# A minibinder against a Pseudomonas MarR-family regulator

The target is a DNA-binding transcriptional regulator of the MarR family from Pseudomonas.

Target sequence: MLDLKNPTTQQAAMEAFFFGYQAFTAKADEMLERRGLSRVHQRIVFFIARYPGLSVKELLTALGVSKQALNIPLRQLMEMYLVNSVASQTDKRKRLLELTEDGAHFEQSLRREQVKLLQRVFAEAGEAAVDGWLAVNKALGENR

Starting binder sequence: MTPRQKEVYIAALLAIFDAEDEIEEGEPGSEELEELIDALDEFEDTGSDEAFKKLEAALDRFLS

In silico complex, binder last:
């Protein structure tokens, strides 16, 4: 039985969180590097896939970055024909973002590798450990 | 779309993104923004060399 107030348990949790995330992203990072892309590109396509018809302003808010930080990676994704833009039906001055068919496949391929890792480690760890992991991470996310 | 057309098209999209919520109707630059948006829409709809020339000119006016 772990003592949740023990500094050793807390340090182990911090290390597990850091290295777990590193492992979680490793294959996707390799796939991104082959195309000259980085995690910011994955985050962009993730949010556009999750929220079809997302505006650029909504994307900036979701990413927590400035227009300047977004423009270069967004330009790169459009040049690669992974992201498109369409005019809003309600506001001609606003552009909405969507993935192309290739962009959707690219995003899905990145996510699939992460799902494969989760499936493997969840099976090894067992249901009780997964339930605990979900509960802890949900609580962490609520403190954003 | 030629490499030049793609370059101008994406630059126009980024200019519109940067101008979003920054230029109200009647303010300086509003007419140029509307012309840029209209030219972009026409080029998206037609893909013609004539529409591209309009887009390129509208972008130049907006950025000047």
């Amino acid at each position: 039985m772990l003592d949740l107030k023990n500094p050793t348990t807390q340090q182990a949790a911090m290390e597990a969180f850091f290295f777990g995330y590193q492992a979680f992203t490793a294959k996707a990072d390799e796939m991104l590097e082959r195309r000259g892309l980085s995690r910011v590109h994955q985050r962009i396509v993730f949010f556009i896939a999750r929220y079809p018809g997302l505006s650029v302003k909504e994307l900036l808010t979701a990413l927590g970055v400035s227009k300047q930080a977004l423009n270069i990676p967004l330009r790169q994704l459009m040049e690669m024909y992974l992201v498109n833009s369409v005019a809003s039906q309600t506001d001609k001055r606003k552009r909405l973002l969507e993935l192309t068919e290739d962009g959707a496949h690219f995003e899905q391929s990145l996510r699939r590798e992460q799902v494969k890792l989760l499936q493997r480690v969840f099976a090894e760890a067992g249901e009780a450990a997964v339930d605990g992991w979900l509960a802890v991470n949900k609580a962490l996310g609520e403190n954003r | 779309m030629t490499p030049r057309q793609k370059e101008v098209y994406i630059a126009a999209l980024l200019a519109i993104f940067d101008a979003e919520d920054e230029i109200e109707e009647g303010e300086p630059g509003s007419e140029e923004l509307e012309e840029l948006i209209d030219a972009l829409d026409e080029f998206e709809d037609t893909g013609s060399d004539e529409a591209f020339k309009k887009l390129e000119a509208a972008l130049d006016r907006f950025l000047s």

All structures and binding outcomes here are computed predictions, and none has been tested by experiment.

## The helices facing the target's R95

Round 1 makes E20→Q in the binder's first helix and L40→V in its second. In silico, the pair should raise affinity for the target. Q20 keeps the glutamate's packing against the target's K94 and adds a hydrogen bond to the backbone of R95, plausibly because an amide can donate where a carboxylate cannot. Position 40 only grazes R95 either way. The binder's D21 also moves its salt bridge from the target's K57 to K94. Neither mutation is tested alone, and both enter the parent, the best design so far.

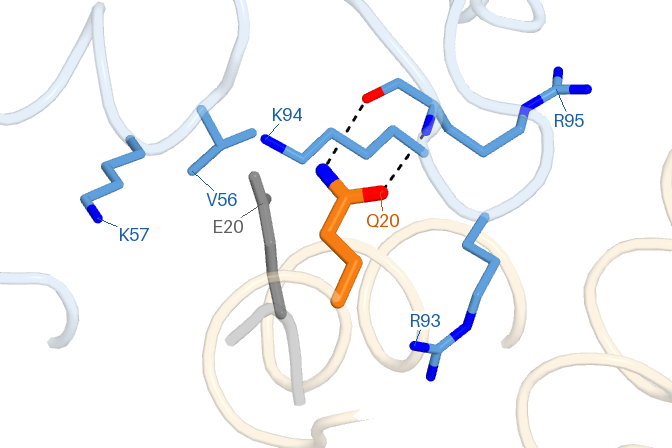
E20→Q, with the old side chain in gray, the new in orange, and target residues including K57, K94 and R95 in blue. Each close-up shows one of several predicted models, with close polar atoms joined by dashes; some don't hold up in repeat predictions, and the text doesn't count them.

Round 2 combines E22→A in the first helix with E44→I in the second. With these mutations, predicted affinity stays about where it was. Salt bridges to the target's K67 and R95 disappear, but the binder shifts, bringing its M1 and Y9 against the target's Y81. The new contacts may offset the losses. The parent is unchanged.

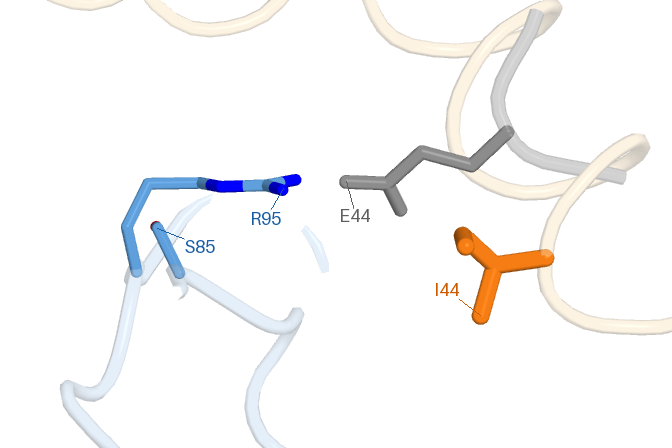
E44→I beside the target's S85 and R95.

Round 3 tries L13→M in the first helix. Carrying it, the design is predicted to bind more weakly than the parent. Leucine rests against the target's M78, S85 and R95, whereas methionine loses S85. The branched side chain seems to fit this spot better than the longer, more flexible one, and L13 stays.

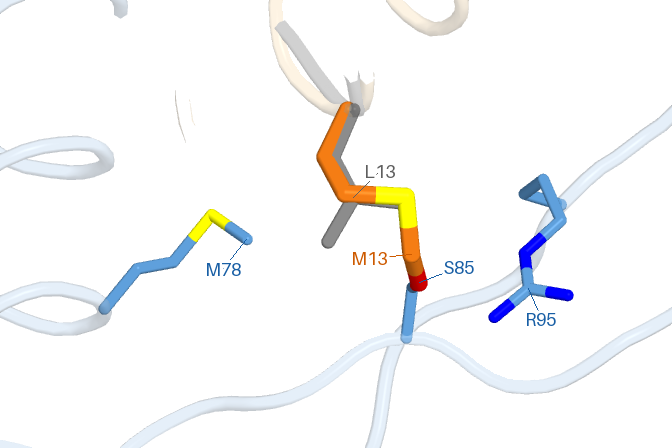
L13→M among the target's M78, S85 and R95.

Round 4 pairs L13→N with I23→W in the loop after the first helix. In silico, they should lower affinity. N13 forms hydrogen bonds to the target's S85 and R95, but these may not repay the cost of stripping water from an amide. W23 loses the backbone hydrogen bond that I23 makes with the target's R93 and finds no lasting contact. Either mutation could be responsible, and neither is kept.

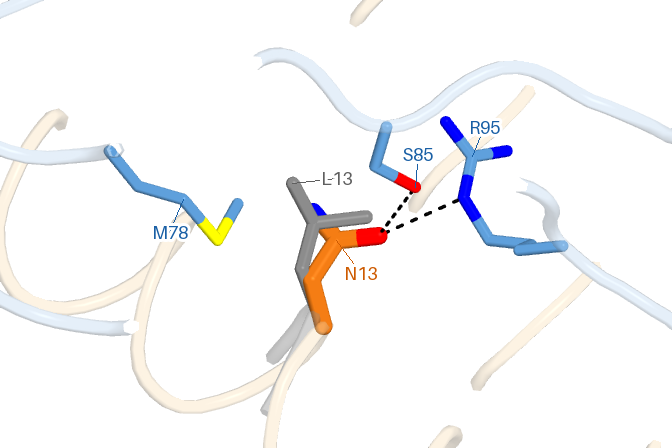
L13→N with the target's M78, S85 and R95.

## The loop and the nonpolar face

Round 5 makes E25→D in the loop. With it, the modelled affinity is essentially unchanged. Aspartate forms a salt bridge with the target's R93, which glutamate only brushes. An ion pair on a loop may gain little because water competes for both charges. The parent retains E25.

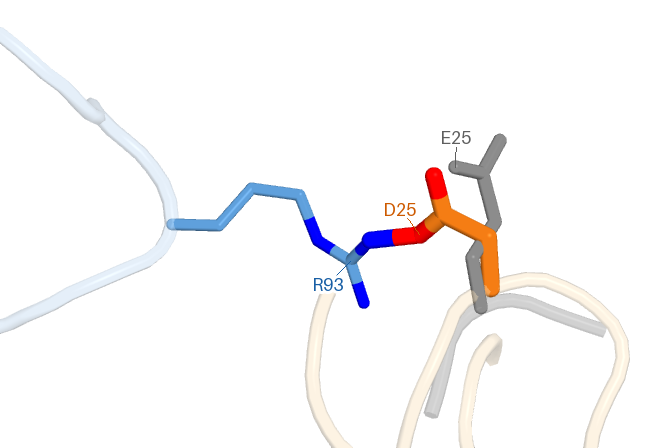
E25→D next to the target's R93.

Round 6 introduces L13→D and I16→R, both in the first helix. Carrying them, the design is expected to bind far more weakly than the parent. In the parent, both residues lie against the target's R95, and L13 also meets M78 and S85. The variant cannot be placed reliably, so its contacts are unknown. Burying charges in a nonpolar patch is a likely cost, and both mutations are dropped.

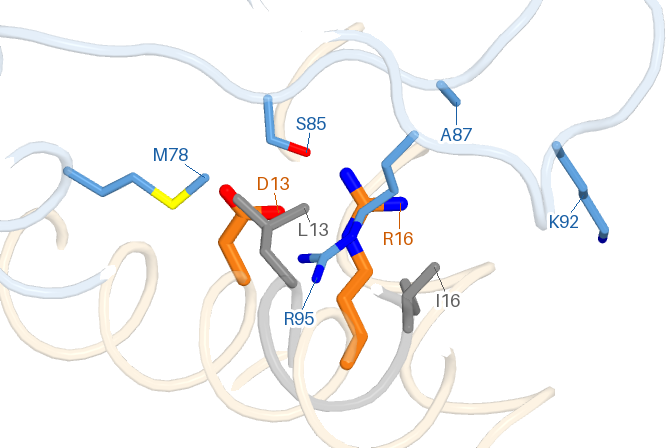
L13→D and I16→R, with target residues including M78, S85 and R95.

Round 7 tests I10→Q and I16→W on the same helix. In silico, affinity should fall sharply. The parent's I10 lies across the target's R75, M78 and E79, while I16 meets R95. No dependable binding arrangement emerges for the variant. Glutamine may be too polar for its site, or tryptophan too bulky, but the effects cannot be separated. Both isoleucines remain.

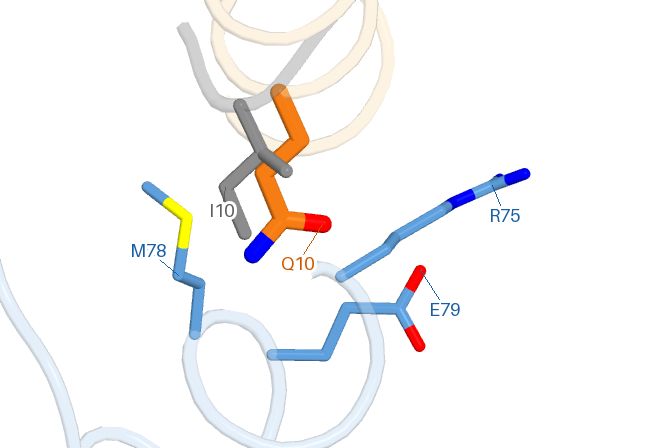
I10→Q with the target's R75, M78 and E79.

Round 8 combines I16→R with I37→Y in the second helix. With this pair, predicted affinity falls steeply. The parent's I16 and I37 touch the target's R95 and R93 respectively, and the variant's placement is again uncertain. R16 could repel R95, and tyrosine could crowd R93. Rounds 6 to 8 all replace I16, which suggests that it matters, although each has a second mutation. The parent stands.

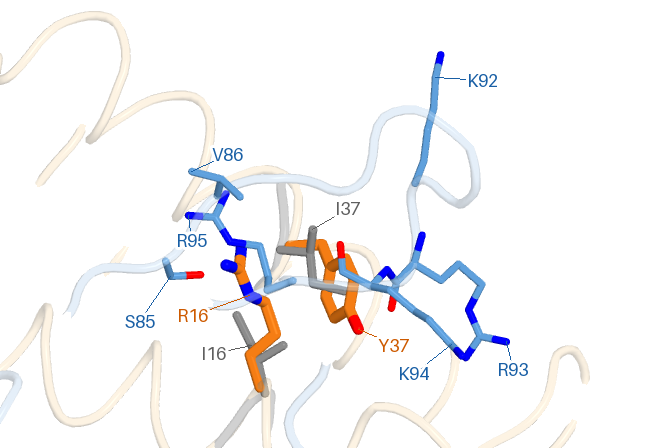
I37→Y and I16→R, laid onto the parent's pose, near target residues including K92, R93 and R95.

## Along the target's helix and around R93 and R95

Round 9 makes E44→L in the second helix. Carrying it, the design is a weaker predicted binder than the parent. The salt bridge to the target's R95 gives way to a glancing contact, so the lost charge is a plausible cause. Yet round 2 removes the same bridge without a net penalty, alongside another mutation and a shifted pose, so its value appears to depend on context. E44 is retained.

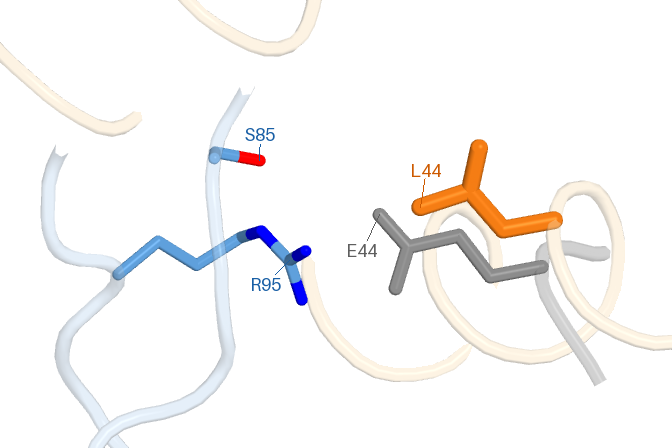
E44→L beside the target's S85 and R95.

Round 10 tries L14→M in the first helix. In silico, this should raise affinity. Methionine preserves leucine's contacts with the target's L74 and R75 and also reaches N71. Its longer, unbranched chain apparently follows the target's helix more closely. The substitution that is unfavorable at position 13 thus suits the neighboring site, and M14 joins the parent.

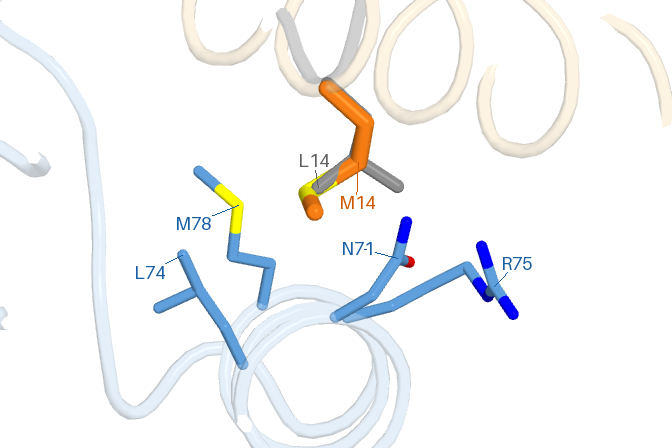
L14→M against the target's N71, L74, R75 and M78.

Round 11 makes E34→D in the second helix. With the shorter acid, computed affinity holds roughly steady. D34 keeps the salt bridge to the target's R93 but no longer packs against it, suggesting that this packing contributes little. The parent keeps E34.

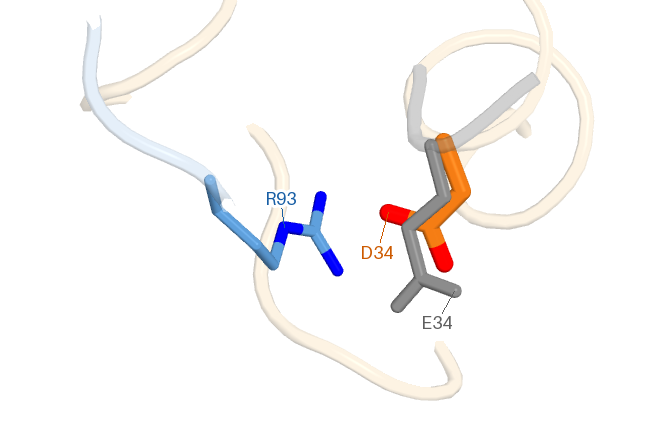
E34→D next to the target's R93.

## The ends of the first helix

Round 12 introduces K6→R near the start of the first helix. Carrying it, the design is predicted to bind more strongly than the parent. Lysine bonds to the backbone of the target's E79 and touches E79 and Y81. Arginine instead forms hydrogen bonds to the M78 backbone and to Y81, while still lying against that tyrosine. Its flat guanidinium group, rich in donors, seems well suited to bridging these partners. R6 is carried forward.

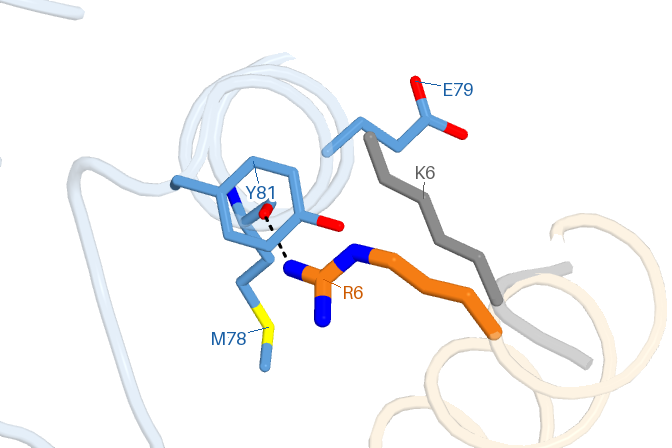
K6→R with the target's M78, E79 and Y81.

Round 13 places E24→P in the loop. In silico, it should leave affinity about the same. Both residues merely skim the target's R93, and a new contact between the binder's E25 and R93 brings no evident benefit. The loop appears to tolerate proline's restricted backbone, but the mutation is not adopted.

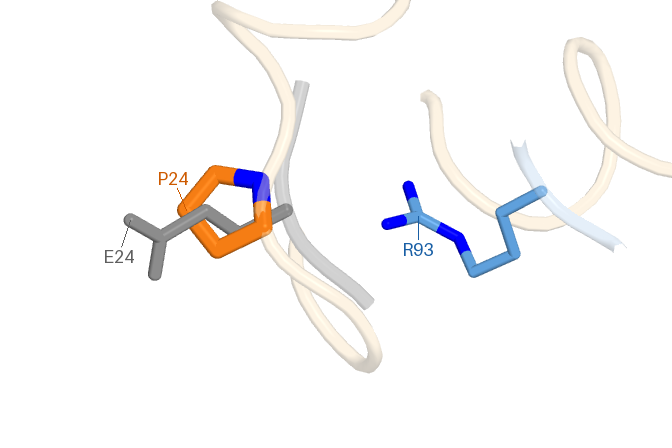
E24→P near the target's R93.

Round 14 tests E7→F in the first helix. With it, predicted affinity falls. Glutamate makes only marginal contact with the target's R75, and phenylalanine has no stable partner, so direct contacts do not explain the result. Loss of longer-range attraction to a positively charged surface is one possibility. E7 stays.

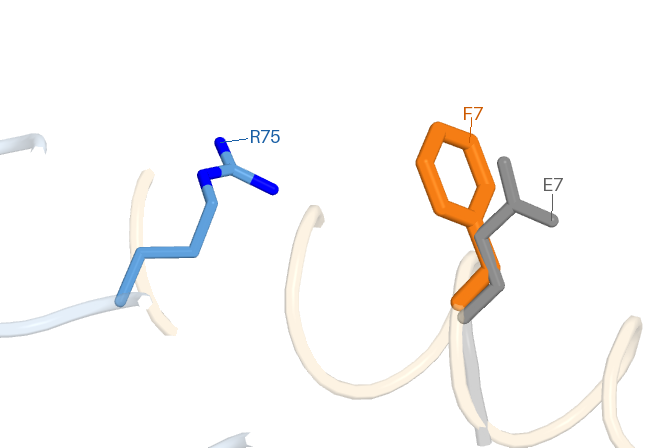
E7→F near the target's R75.

## The first helix across V56, K67 and M78 of the target

Round 15 pairs F17→L in the first helix with E25→R in the loop. Carrying both, the design is expected to bind more weakly than the parent. F17 contacts the target's V56, L74, M78, R95 and L97, of which leucine retains only V56 and R95. R25 finds no partner and puts a positive charge near the target's R93. The binder's D21 also loses its salt bridge to K94. Lost packing and repulsion could both contribute, and the pair is discarded.

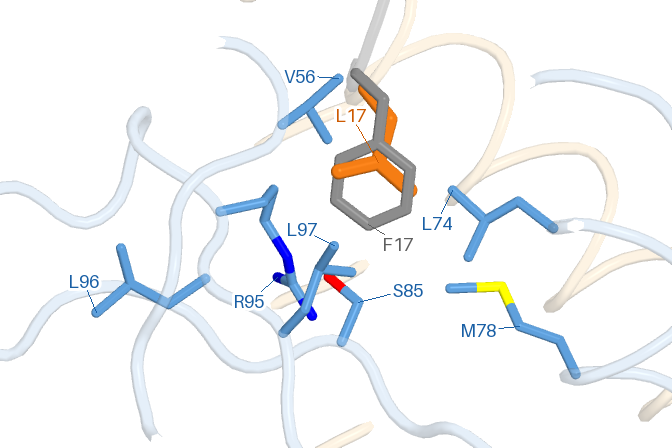
F17→L among target residues including V56, L74, M78, R95 and L97.

Round 16 combines F17→L with the adjacent D18→M. In silico, this pair should raise affinity. M18 gives up aspartate's hydrogen bond to the target's N71, keeps the backbone bond to K67, and packs along K67, L70 and N71. This time L17 holds on to M78 and L97 as well as V56 and R95. The contrast with round 15 points to the companion mutations, though it does not show whether leucine itself helps. Both L17 and M18 enter the parent.

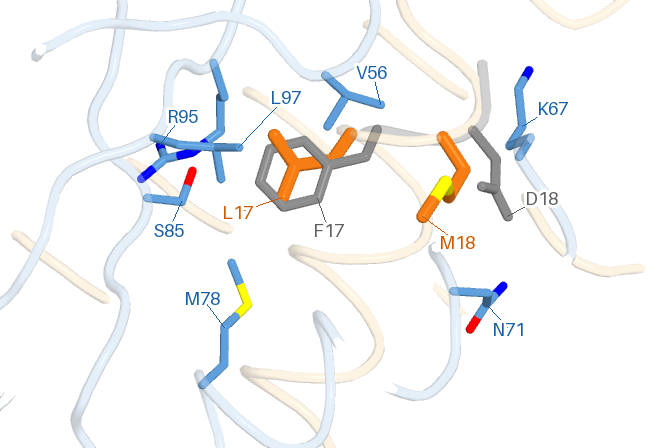
F17→L and D18→M, with target residues including V56, K67, N71, M78 and L97.

Round 17 makes R6→I and M14→H in the first helix. With them, modelled affinity declines. I6 still touches the target's Y81 but cannot supply arginine's hydrogen bonds. H14 keeps methionine's packing partners and adds hydrogen bonds to the target's N71, while the binder's M18 loses contact with L70. The cost may lie in the missing arginine or in partly burying a polar ring. Neither mutation is kept.

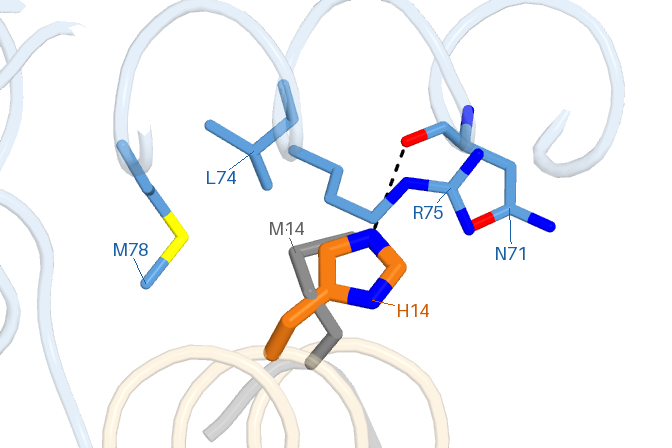
M14→H against the target's N71, L74, R75 and M78.

Round 18 tries D21→Y near the end of the first helix. Carrying it, the design is predicted to be a weaker binder than the parent. Tyrosine maintains contact with the target's K57 and reaches L60 and K67, but forfeits the salt bridge to K94. Among these lysines, a negative charge appears to be worth more than extra packing. D21 remains.

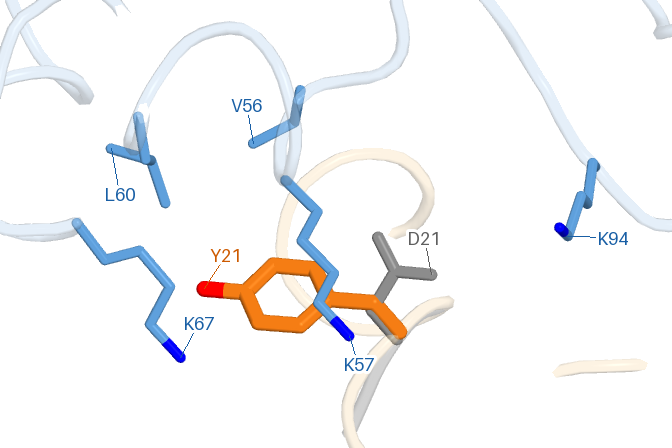
D21→Y with target residues including K57, L60, K67 and K94.

## The whole interface

The best design is the one from round 16, carrying K6→R, L14→M, F17→L, D18→M, E20→Q and L40→V. Its predicted binding is far better than that of the starting design, and its interface is modelled with confidence.

Final binder sequence: MTPRQREVYIAALMAILMAQDEIEEGEPGSEELEELIDAVDEFEDTGSDEAFKKLEAALDRFLS

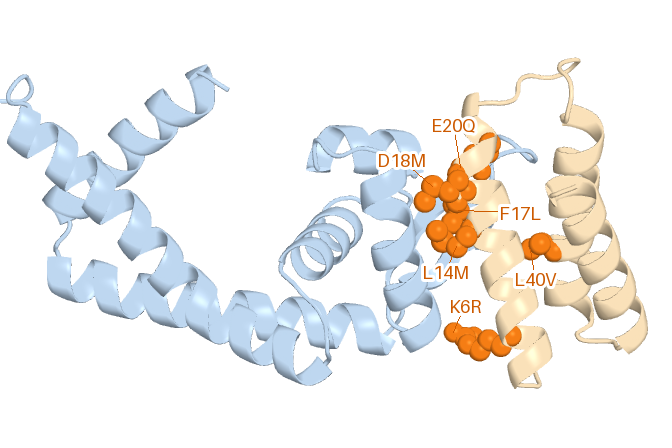
The final complex, with the target in pale blue, the binder in pale orange, and side chains that differ from the start as orange spheres.

The predictions favor a first helix with a nonpolar face: isoleucine at binder positions 10 and 16, leucine at 13, methionine at 14, and leucine at 17 together with methionine at 18. These cover the target's helix from K67 to E79, along with V56, S85, R95 and L97. Shape matters locally, since methionine is preferred to leucine at 14 but disfavored at 13.

Around that face, the models favor hydrogen-bond donors and acids. Arginine at binder position 6 engages the target's M78 backbone and Y81, and glutamine at 20, introduced together with V40, reaches the backbone of the target's R95. The binder's D21 and E22 pair with the target's K94 and K67, while its D41 and E44 pair with R95 and its I37 rests on R93.

The predictions argue against replacing the acids at binder positions 7, 21 or 44 individually with large, uncharged side chains. They also disfavor combinations that put charged, polar or very bulky residues into the nonpolar face, even when new hydrogen bonds form.